The target is a HigA-family addiction module antidote protein from Coriobacteriia, the antitoxin half of a bacterial toxin–antitoxin pair. The site considered here spans several helices and their neighbouring loops, including the start of the chain, and mixes hydrophobic side chains with polar groups. The binder is a nanobody.

Target sequence: MGISQYRLAKAIHKPQSAISDIVHGRRAITTEMAWLLSQALGTTPQFWLNLETTYQLKTFDTTAMPQVVAL

Starting nanobody: QVQLQESGGGLVQAGGSLRLSCAASGNISSDEPMGWYRQAPGKEREFVAAIFRGGITLYADSVKGRFTISRDNAKNTVYLQMNSLKPEDTAVYYCASDSSPYWGQGTQVTVSS

Here is the predicted structure of the unmutated complex.
């Protein structure tokens, strides 16, 4: 059974624009939102937080970073 | 630990179709939430579709009606059937699961006009 972004937004008591912004990457997924989504959709909050953190890590430009020697 | 491997990407003309696969290995449950997101160079990540416990699905509005997510639990594999492809669907597509500590390597989809 498929659910709409509108019905998801209603279920977690947020405006539809909050869901749309997260879906399209215009808004970061906060801990609050990750928890709300996890309750509505039967995931861990980590599922949603990992989407955000993995995106940030994959797009991080390491070429400007200093060389770090492991301790 | 769970490993994810995406496949099925390629070059296709607008209006065409592709089917992406995400094979999961390791300690993964048969009803585990899994999904797809995509990223084009220079653009923000975009959630595409996910399948949740009990077979509940969620799609981004931009792909709803054109893309279908499905699961084959015997193979621990999730599929994304992509129909009516548009140039704006061009991106690297990544698979994610609820229990994986990292995502797969991604599969490139390129839609020419």
């Amino acid at each position: 059974m498929g659910i709409s972004q509108y019905r998801l937004a209603k279920a977690i008591h947020k405006p539809q624009s909050a869901i749309s912004d997260i879906v399209h990457g215009r808004r970061a997924i906060t801990t609050e939102m990750a928890w709300l989504l996890s309750q509505a959709l039967g995931t861990t909050p980590q599922f949603w937080l990992n989407l955000e953190t993995t995106y940030q890590l994959k797009t991080f430009d390491t070429t400007a970073m200093p060389q770090v020697v492991a301790l | 630990q769970v490993q994810l491997q995406e496949s099925g990407g390629g070059l296709v003309q607008a209006g065409g179709s592709l089917r992406l696969s995400c094979a999961a290995s390791g300690n993964i449950s048969s009803d585990e939430p899994m999904g797809w997101y995509r990223q084009a160079p220079g653009k923000e990540r975009e959630f595409v579709a996910a399948i949740f416990r009990g077979g509940i699905t969620l799609y981004a509005d931009s792909v709803k009606g054109r893309f279908t997510i499905s699961r084959d639990n015997a193979k621990n594999t999730v599929y994304l059937q992509m129909n009516s492809l548009k140039p704006e669907d061009t991106a690297v597509y990544y698979c994610a699961s609820d229990s994986s500590p990292y995502w797969g390597q991604g599969t490139q989809v390129t839609v020419s006009s």

Residues are numbered sequentially along each chain, rather than by an antibody scheme. All structures and outcomes here are computed, and none is measured in a lab. Each mutant is made from, and compared with, the best design so far, called the parent. Mutations are always in the binder.

## Mutant 1: G55Q, S97L, D98L

In CDR2, G55 makes a backbone hydrogen bond with target M1. In CDR3, S97 grazes target F47, while D98 rests against target T43, T44 and F47 and hydrogen-bonds to both the backbone and side chain of T44.

Once these mutations are introduced, the predicted interaction weakens sharply, and no reliable pose emerges. Leucine cannot make the aspartate's hydrogen bonds, which is one plausible cause among three simultaneous changes. The starting design remains the parent.

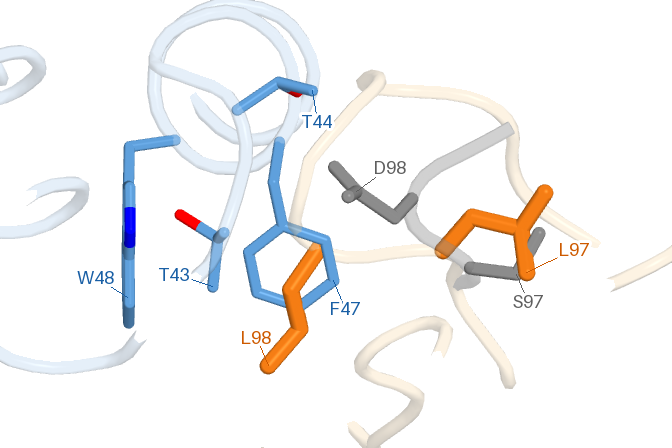
D98L and S97L laid onto the parent's pose near target T43, T44, F47 and W48, with old side chains gray, new ones orange and target residues blue. Throughout, dashed lines are the polar contacts of just the one model drawn; only those that persist from model to model count as bonds in the text.

## Mutant 2: T57Y

T57 in CDR2 pairs its backbone with those of target M1 and I3. With tyrosine here, predicted affinity stays about where it was.

Y57 keeps the hydrogen bonds and also lies against target M1 and G2. The pairing uses only main-chain atoms, which may explain why either side chain serves. The mutation is not carried forward at this point.

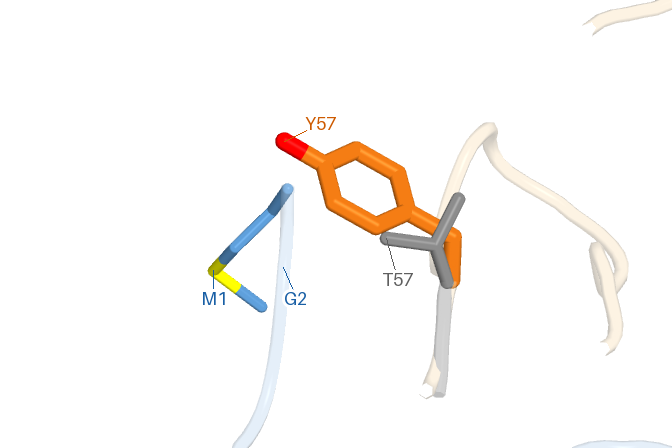
T57Y beside target M1 and G2.

## Mutant 3: L58F

L58 in CDR2 makes hydrophobic contact with target I3 and L8. Following L58F, the target is expected to be bound far less well than by the parent.

The complex cannot be modelled with confidence. The larger, more rigid ring may not fit the interface as this parent arranges it, and leucine stays.

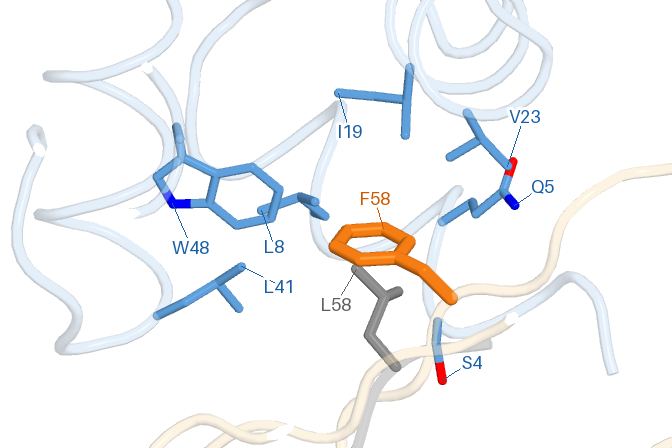
L58F among target S4, Q5, L8, V23 and nearby residues.

## Mutant 4: G35L, I56T, S97A

G35 in CDR1 and S97 in CDR3 only brush target F47, while I56 in CDR2 leans on target I3. According to the prediction, these mutations make the binder better at holding the target.

L35 now reaches target F47, W48 and L51, whereas T56 and A97 touch what their predecessors did. Filling the space beside a hydrophobic helix surface is an appealing explanation, although G35L is not tested alone. This mutant becomes the parent.

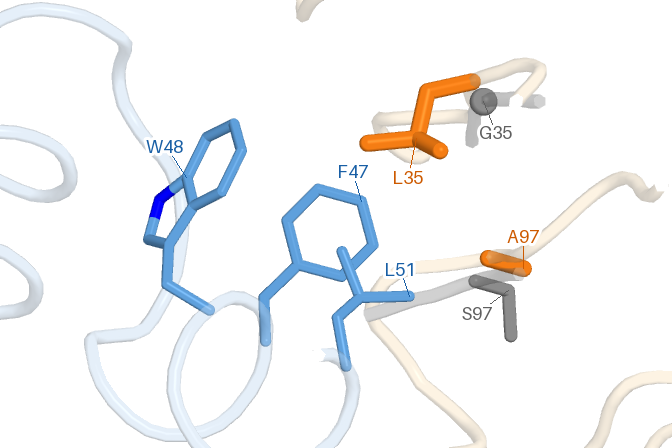
G35L and S97A facing target F47, W48 and L51.

## Mutant 5: A96G

A96, at the base of CDR3, has only marginal contact with target F47 and L51. The computed verdict is that removing its methyl group strengthens binding.

G96 itself still just skims target F47, but other contacts shift. Binder P33 meets target F47, binder R45 moves a hydrogen bond from the backbone of target L51 to that of I22, and binder L35 leaves target W48. Glycine may let the surfaces settle differently, though no contact clearly explains the gain. A96G joins the parent.

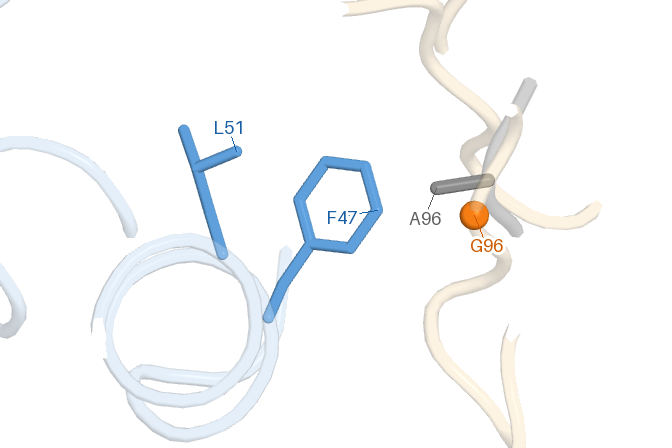
A96G near target F47 and L51.

## Mutant 6: A97F, D98T, S100H

Within CDR3, A97 and S100 lightly touch target F47 and N50 respectively, and D98 holds its hydrogen bonds to target T44. Following these mutations, the modelled complex is much less stable.

There is no trustworthy pose to inspect. Threonine may be a poor substitute for the carboxylate, or phenylalanine may crowd the loop. The parent is unchanged.

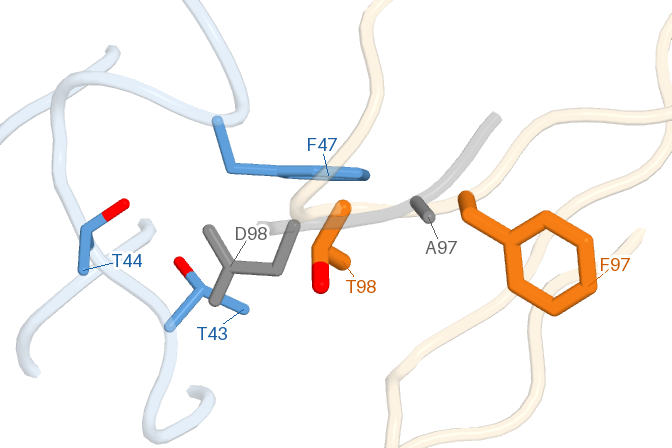
D98T and A97F beside target T43, T44 and F47.

## Mutant 7: T57Y, L58F, G96A

T57 pairs with the backbone of target M1 and I3, L58 contacts target I3, and G96 skims target F47. Once all three are replaced, the predicted interaction strengthens.

Y57 retains the pairing and adds contact with target M1 and G2. F58 sits against target Q5 and V23 instead of I3, and the restored A96 meets target L51. In the starting design, T57Y was neutral and L58F very harmful, so their effects appear to depend on each other or on the mutations inherited from mutant 4. This combination becomes the parent.

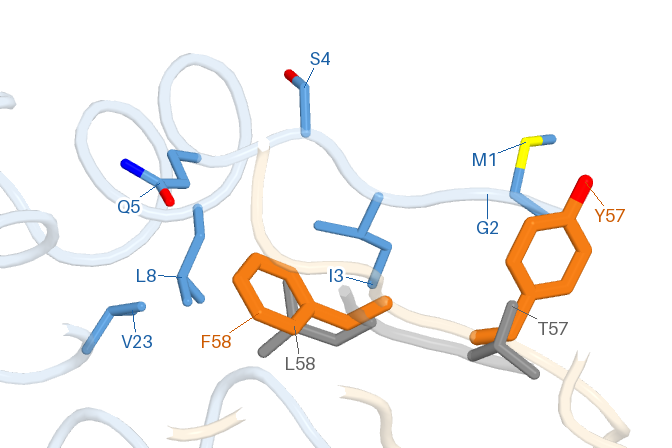
T57Y and L58F with target M1 through Q5, L8 and V23.

## Mutant 8: P33G, R53Y, Y57M

P33 in CDR1 touches target T43. In CDR2, R53 hydrogen-bonds to the backbone of target G42, and Y57 runs along the target's first residues. With these mutations, affinity is predicted to fall steeply.

No dependable pose results. Glycine could loosen CDR1, and tyrosine may not reproduce the arginine's bond, but the effects cannot be separated from that of Y57M. The parent stays.

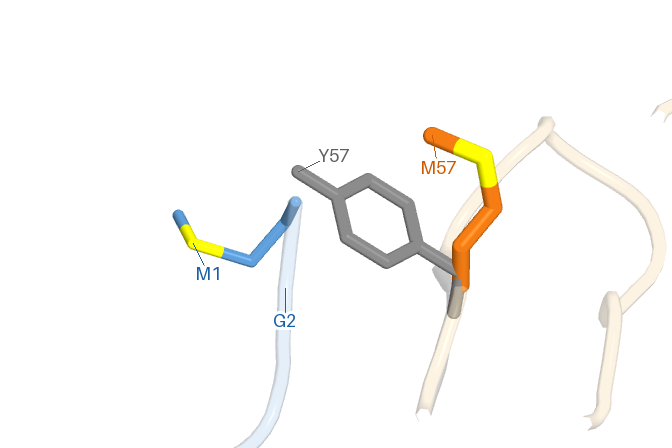
Y57M laid onto the parent's pose beside target M1 and G2.

## Mutant 9: L35Q, F52Y, D98E

L35 contacts target F47 and W48, F52 in CDR2 nestles against target L41, T43 and W48, and D98 bonds to target T44. Following these mutations, the target is expected to be held far more weakly than by the parent.

The binder's placement is uncertain, and the mutant is dropped. Two changes add polar groups at largely hydrophobic contacts, and the third lengthens the acid by one carbon. Any of them could spoil a close fit.

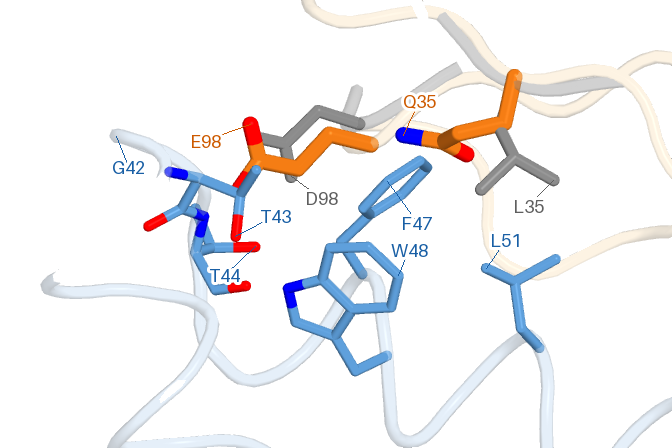
D98E and L35Q laid onto the parent's pose near target T43, T44, F47, W48 and L51.

## Mutant 10: Y57I, D98M, P101N

Y57 covers target M1 and G2, D98 bonds to target T44, and P101 in CDR3 grazes target N50. According to the prediction, this set makes the binder much worse at holding the target.

No convincing pose is found, and the parent stands. Methionine cannot replace the aspartate's polar contacts, making D98M a likely but unproven cause.

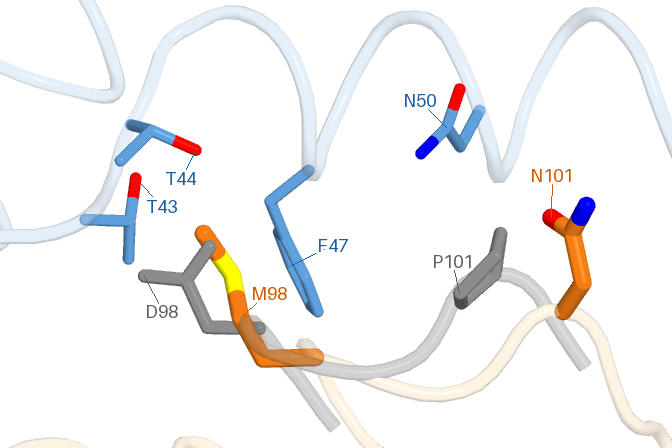
D98M and P101N with target T43, T44, F47 and N50.

## Mutant 11: P101D

P101, only just in reach of target N50, now changes alone. The expectation from modelling is that P101D leaves binding essentially unchanged.

D101 makes the same faint contact, suggesting that this peripheral position contributes little directly. The parent keeps its proline.

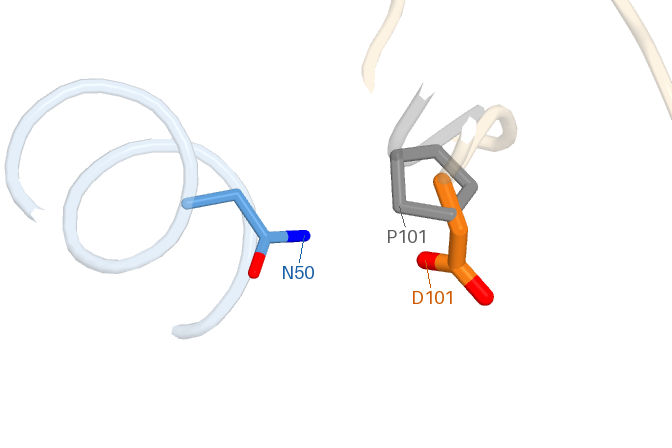
P101D next to target N50.

## Mutant 12: F52Y, R53K, Y57W

F52 rests on target L41, T43 and W48, R53 bonds to the backbone of target G42, and Y57 lines target M1 to I3. Following these CDR2 mutations, the predicted complex is far less stable.

Without a credible pose, the cause remains open. Each swap looks conservative, yet an added hydroxyl, a shorter basic side chain or a larger ring can each upset local geometry. None is kept.

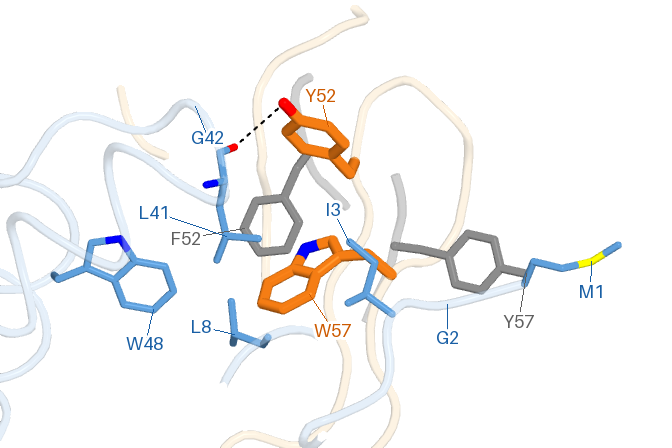
Y57W and F52Y near target M1, G2, I3, L41 and W48.

## Mutant 13: G55Y, A96M, D98Y

G55 brushes target M1, A96 contacts target L51, and D98 engages target T43, T44 and F47. Once these larger residues are introduced, the computed interaction weakens greatly.

The binder has no well-defined position, and the parent is retained. Crowding is possible, but so is loss of the bonds to target T44: every mutant lacking D98 has fared badly, though always with other mutations present.

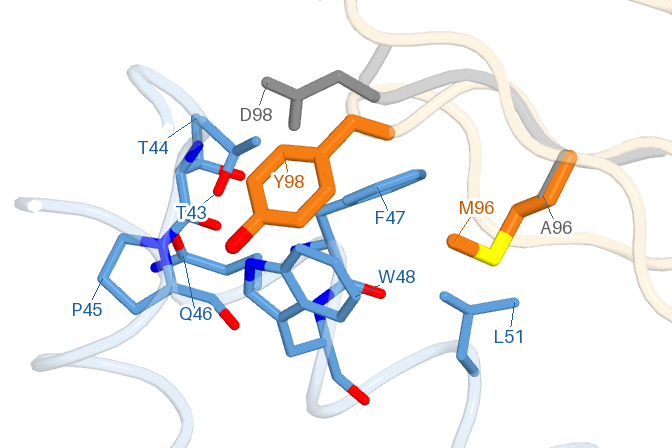
D98Y and A96M laid onto the parent's pose beside target T43 through W48 and L51.

## Mutant 14: F52D

The ring of F52 lies against target L41, T43 and W48. With aspartate in its place, predicted affinity drops sharply.

D52 keeps only the contact with target L41. This single mutation shows that the position matters, probably because a short, charged side chain cannot cover the hydrophobic surface and is costly to remove from water. F52 stays.

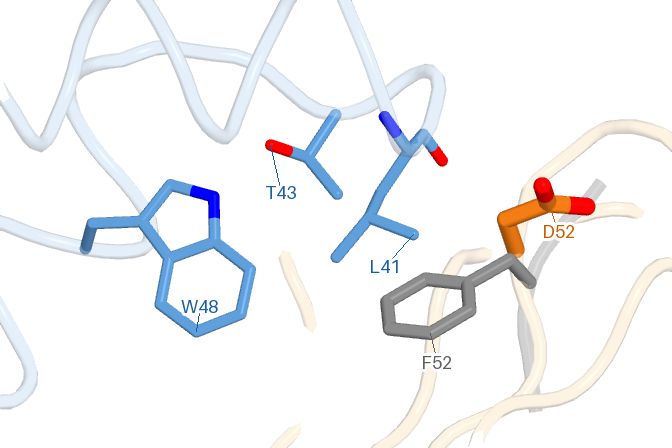
F52D facing target L41, T43 and W48.

## Mutant 15: P33G, L35M, T56Y

P33 touches target T43, L35 touches target F47 and W48, and T56 touches target I3. Following these mutations, the target is predicted to be bound less well than by the parent.

Y56 adds contact with target M1, but G33 loses target T43 and M35 loses target F47. Binder R53 also gives up its bond to target G42. Poorer CDR1 packing may be responsible, and the mutant is set aside.

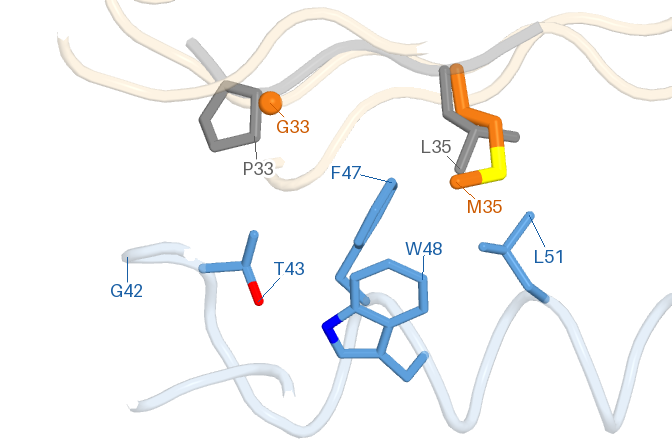
L35M and P33G with target G42, T43, F47, W48 and L51.

## Mutant 16: Y59L

Y59 in CDR2 has no lasting contact with the target. According to the prediction, Y59L makes the binder neither appreciably better nor worse at holding on.

L59 scarcely reaches target I3, and a few contacts shift elsewhere. The side chain seems to lie outside the working interface, and the parent is unchanged.

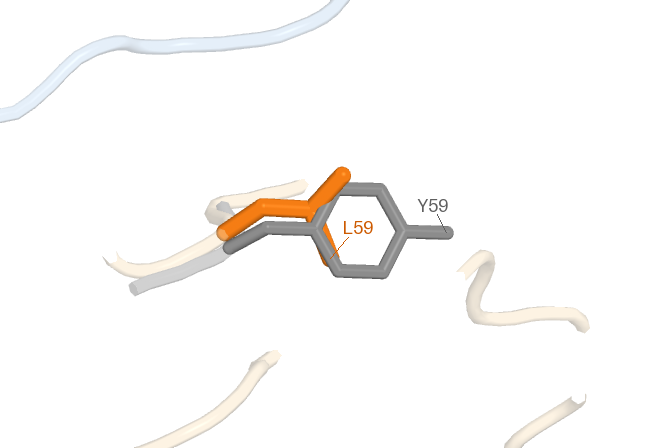
Y59L, with no target residue close enough to be drawn.

## Mutant 17: T56Y

T56 sits against target I3. The modelling suggests that T56Y alone leaves binding about the same.

Y56 contacts target M1 as well as I3, and binder G55 regains its backbone bond to target M1. Extra contacts thus need not bring a gain. The result also points to P33G, L35M or both as the likely problem in mutant 15. T56 is retained.

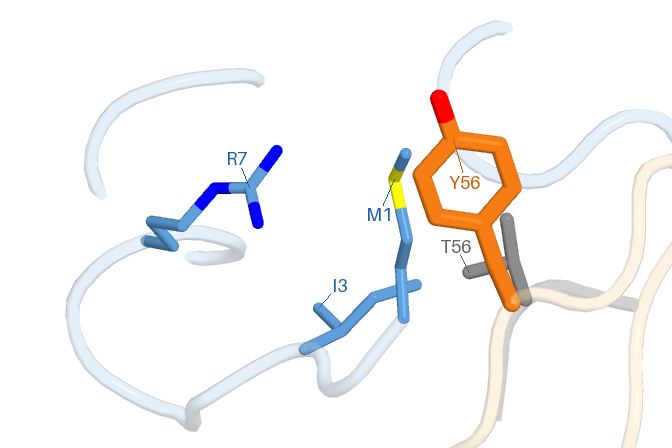
T56Y beside target M1, I3 and R7.

## Mutant 18: F52R, T56N, P101T

F52 covers target L41, T43 and W48, T56 meets target I3, and P101 skims target N50. Following these mutations, the modelled complex is much less stable.

R52 keeps target L41 and bonds to the backbone of target A40, but loses T43 and W48. N56 still meets target I3, while T101 makes no steady contact. Binder L35 also loses target W48, and binder Y57 loses target M1. As with F52D, lost aromatic packing is a likely cause. The parent stands.

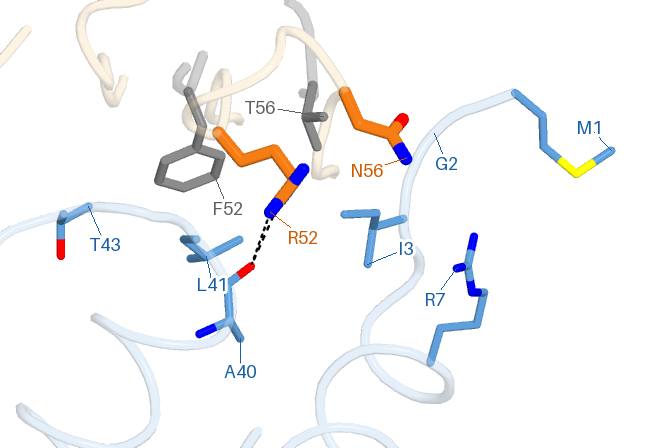
F52R and T56N near target M1, I3, A40, L41 and T43.

## Mutant 19: T56I, F58L, A97S

T56 contacts target I3, F58 contacts target Q5 and V23, and A97 grazes target F47. Once all three revert to their starting residues, the predicted interaction weakens greatly.

I56 and S97 make the same contacts as before. L58 lies along target I3, S4 and Q5 without reaching V23, and the binder's framework F47 loses target I22, I29 and L51. This suggests that F58 helps seat the neighbouring framework, although the reversions are not tested separately. None is adopted.

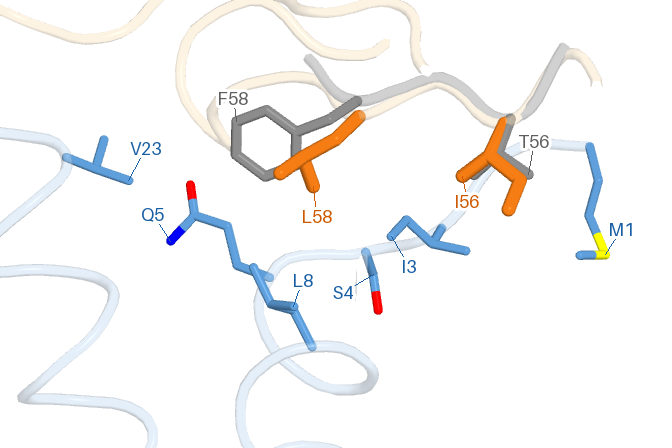
F58L and T56I with target M1, I3, S4, Q5, L8 and V23.

## The resulting design

The best design overall is mutant 7, which differs from the start by G35L, I56T, T57Y, L58F and S97A. It is predicted to bind far better than the starting nanobody, with moderate confidence in the modelled interface.

Final sequence: QVQLQESGGGLVQAGGSLRLSCAASGNISSDEPMLWYRQAPGKEREFVAAIFRGGTYFYADSVKGRFTISRDNAKNTVYLQMNSLKPEDTAVYYCAADSSPYWGQGTQVTVSS

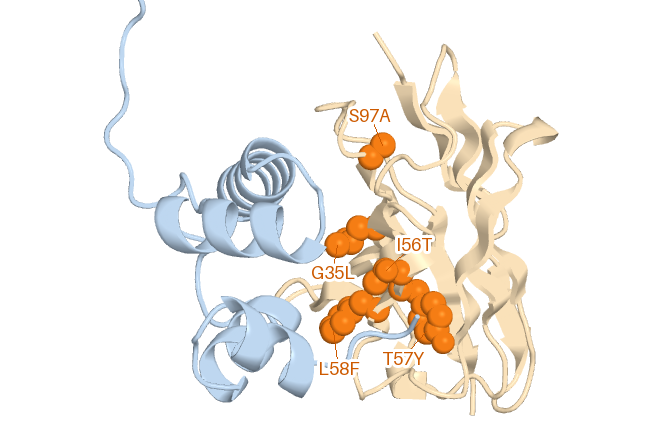
The final complex, with the target pale blue, the binder pale orange and side chains that differ from the start as orange spheres.

The predictions favor hydrophobic cover for target L41, F47, W48 and L51. Phenylalanine at binder position 52 has the most direct support, with leucine at 35 and small residues at 96 and 97 alongside it. They also favor keeping binder D98 for its hydrogen bonds to target T44, and probably P33 and R53 against the same target loop, though this evidence comes from combined mutations.

At the target's N-terminus, the favored arrangement is backbone pairing through binder position 57, with tyrosine there and phenylalanine at 58 reaching target Q5 and V23. That phenylalanine is favored only in combination with other changes. The binder's framework residues Y37, R45, F47 and W103 extend the interface, including a salt bridge from R45 to target E52, but their preferences are untested.

Single changes at binder positions 56, 59 and 101 make little predicted difference. The predictions argue against a charged residue at 52 and, less directly, against replacing D98, putting glycine at 33 or adding bulk at 96 and 97.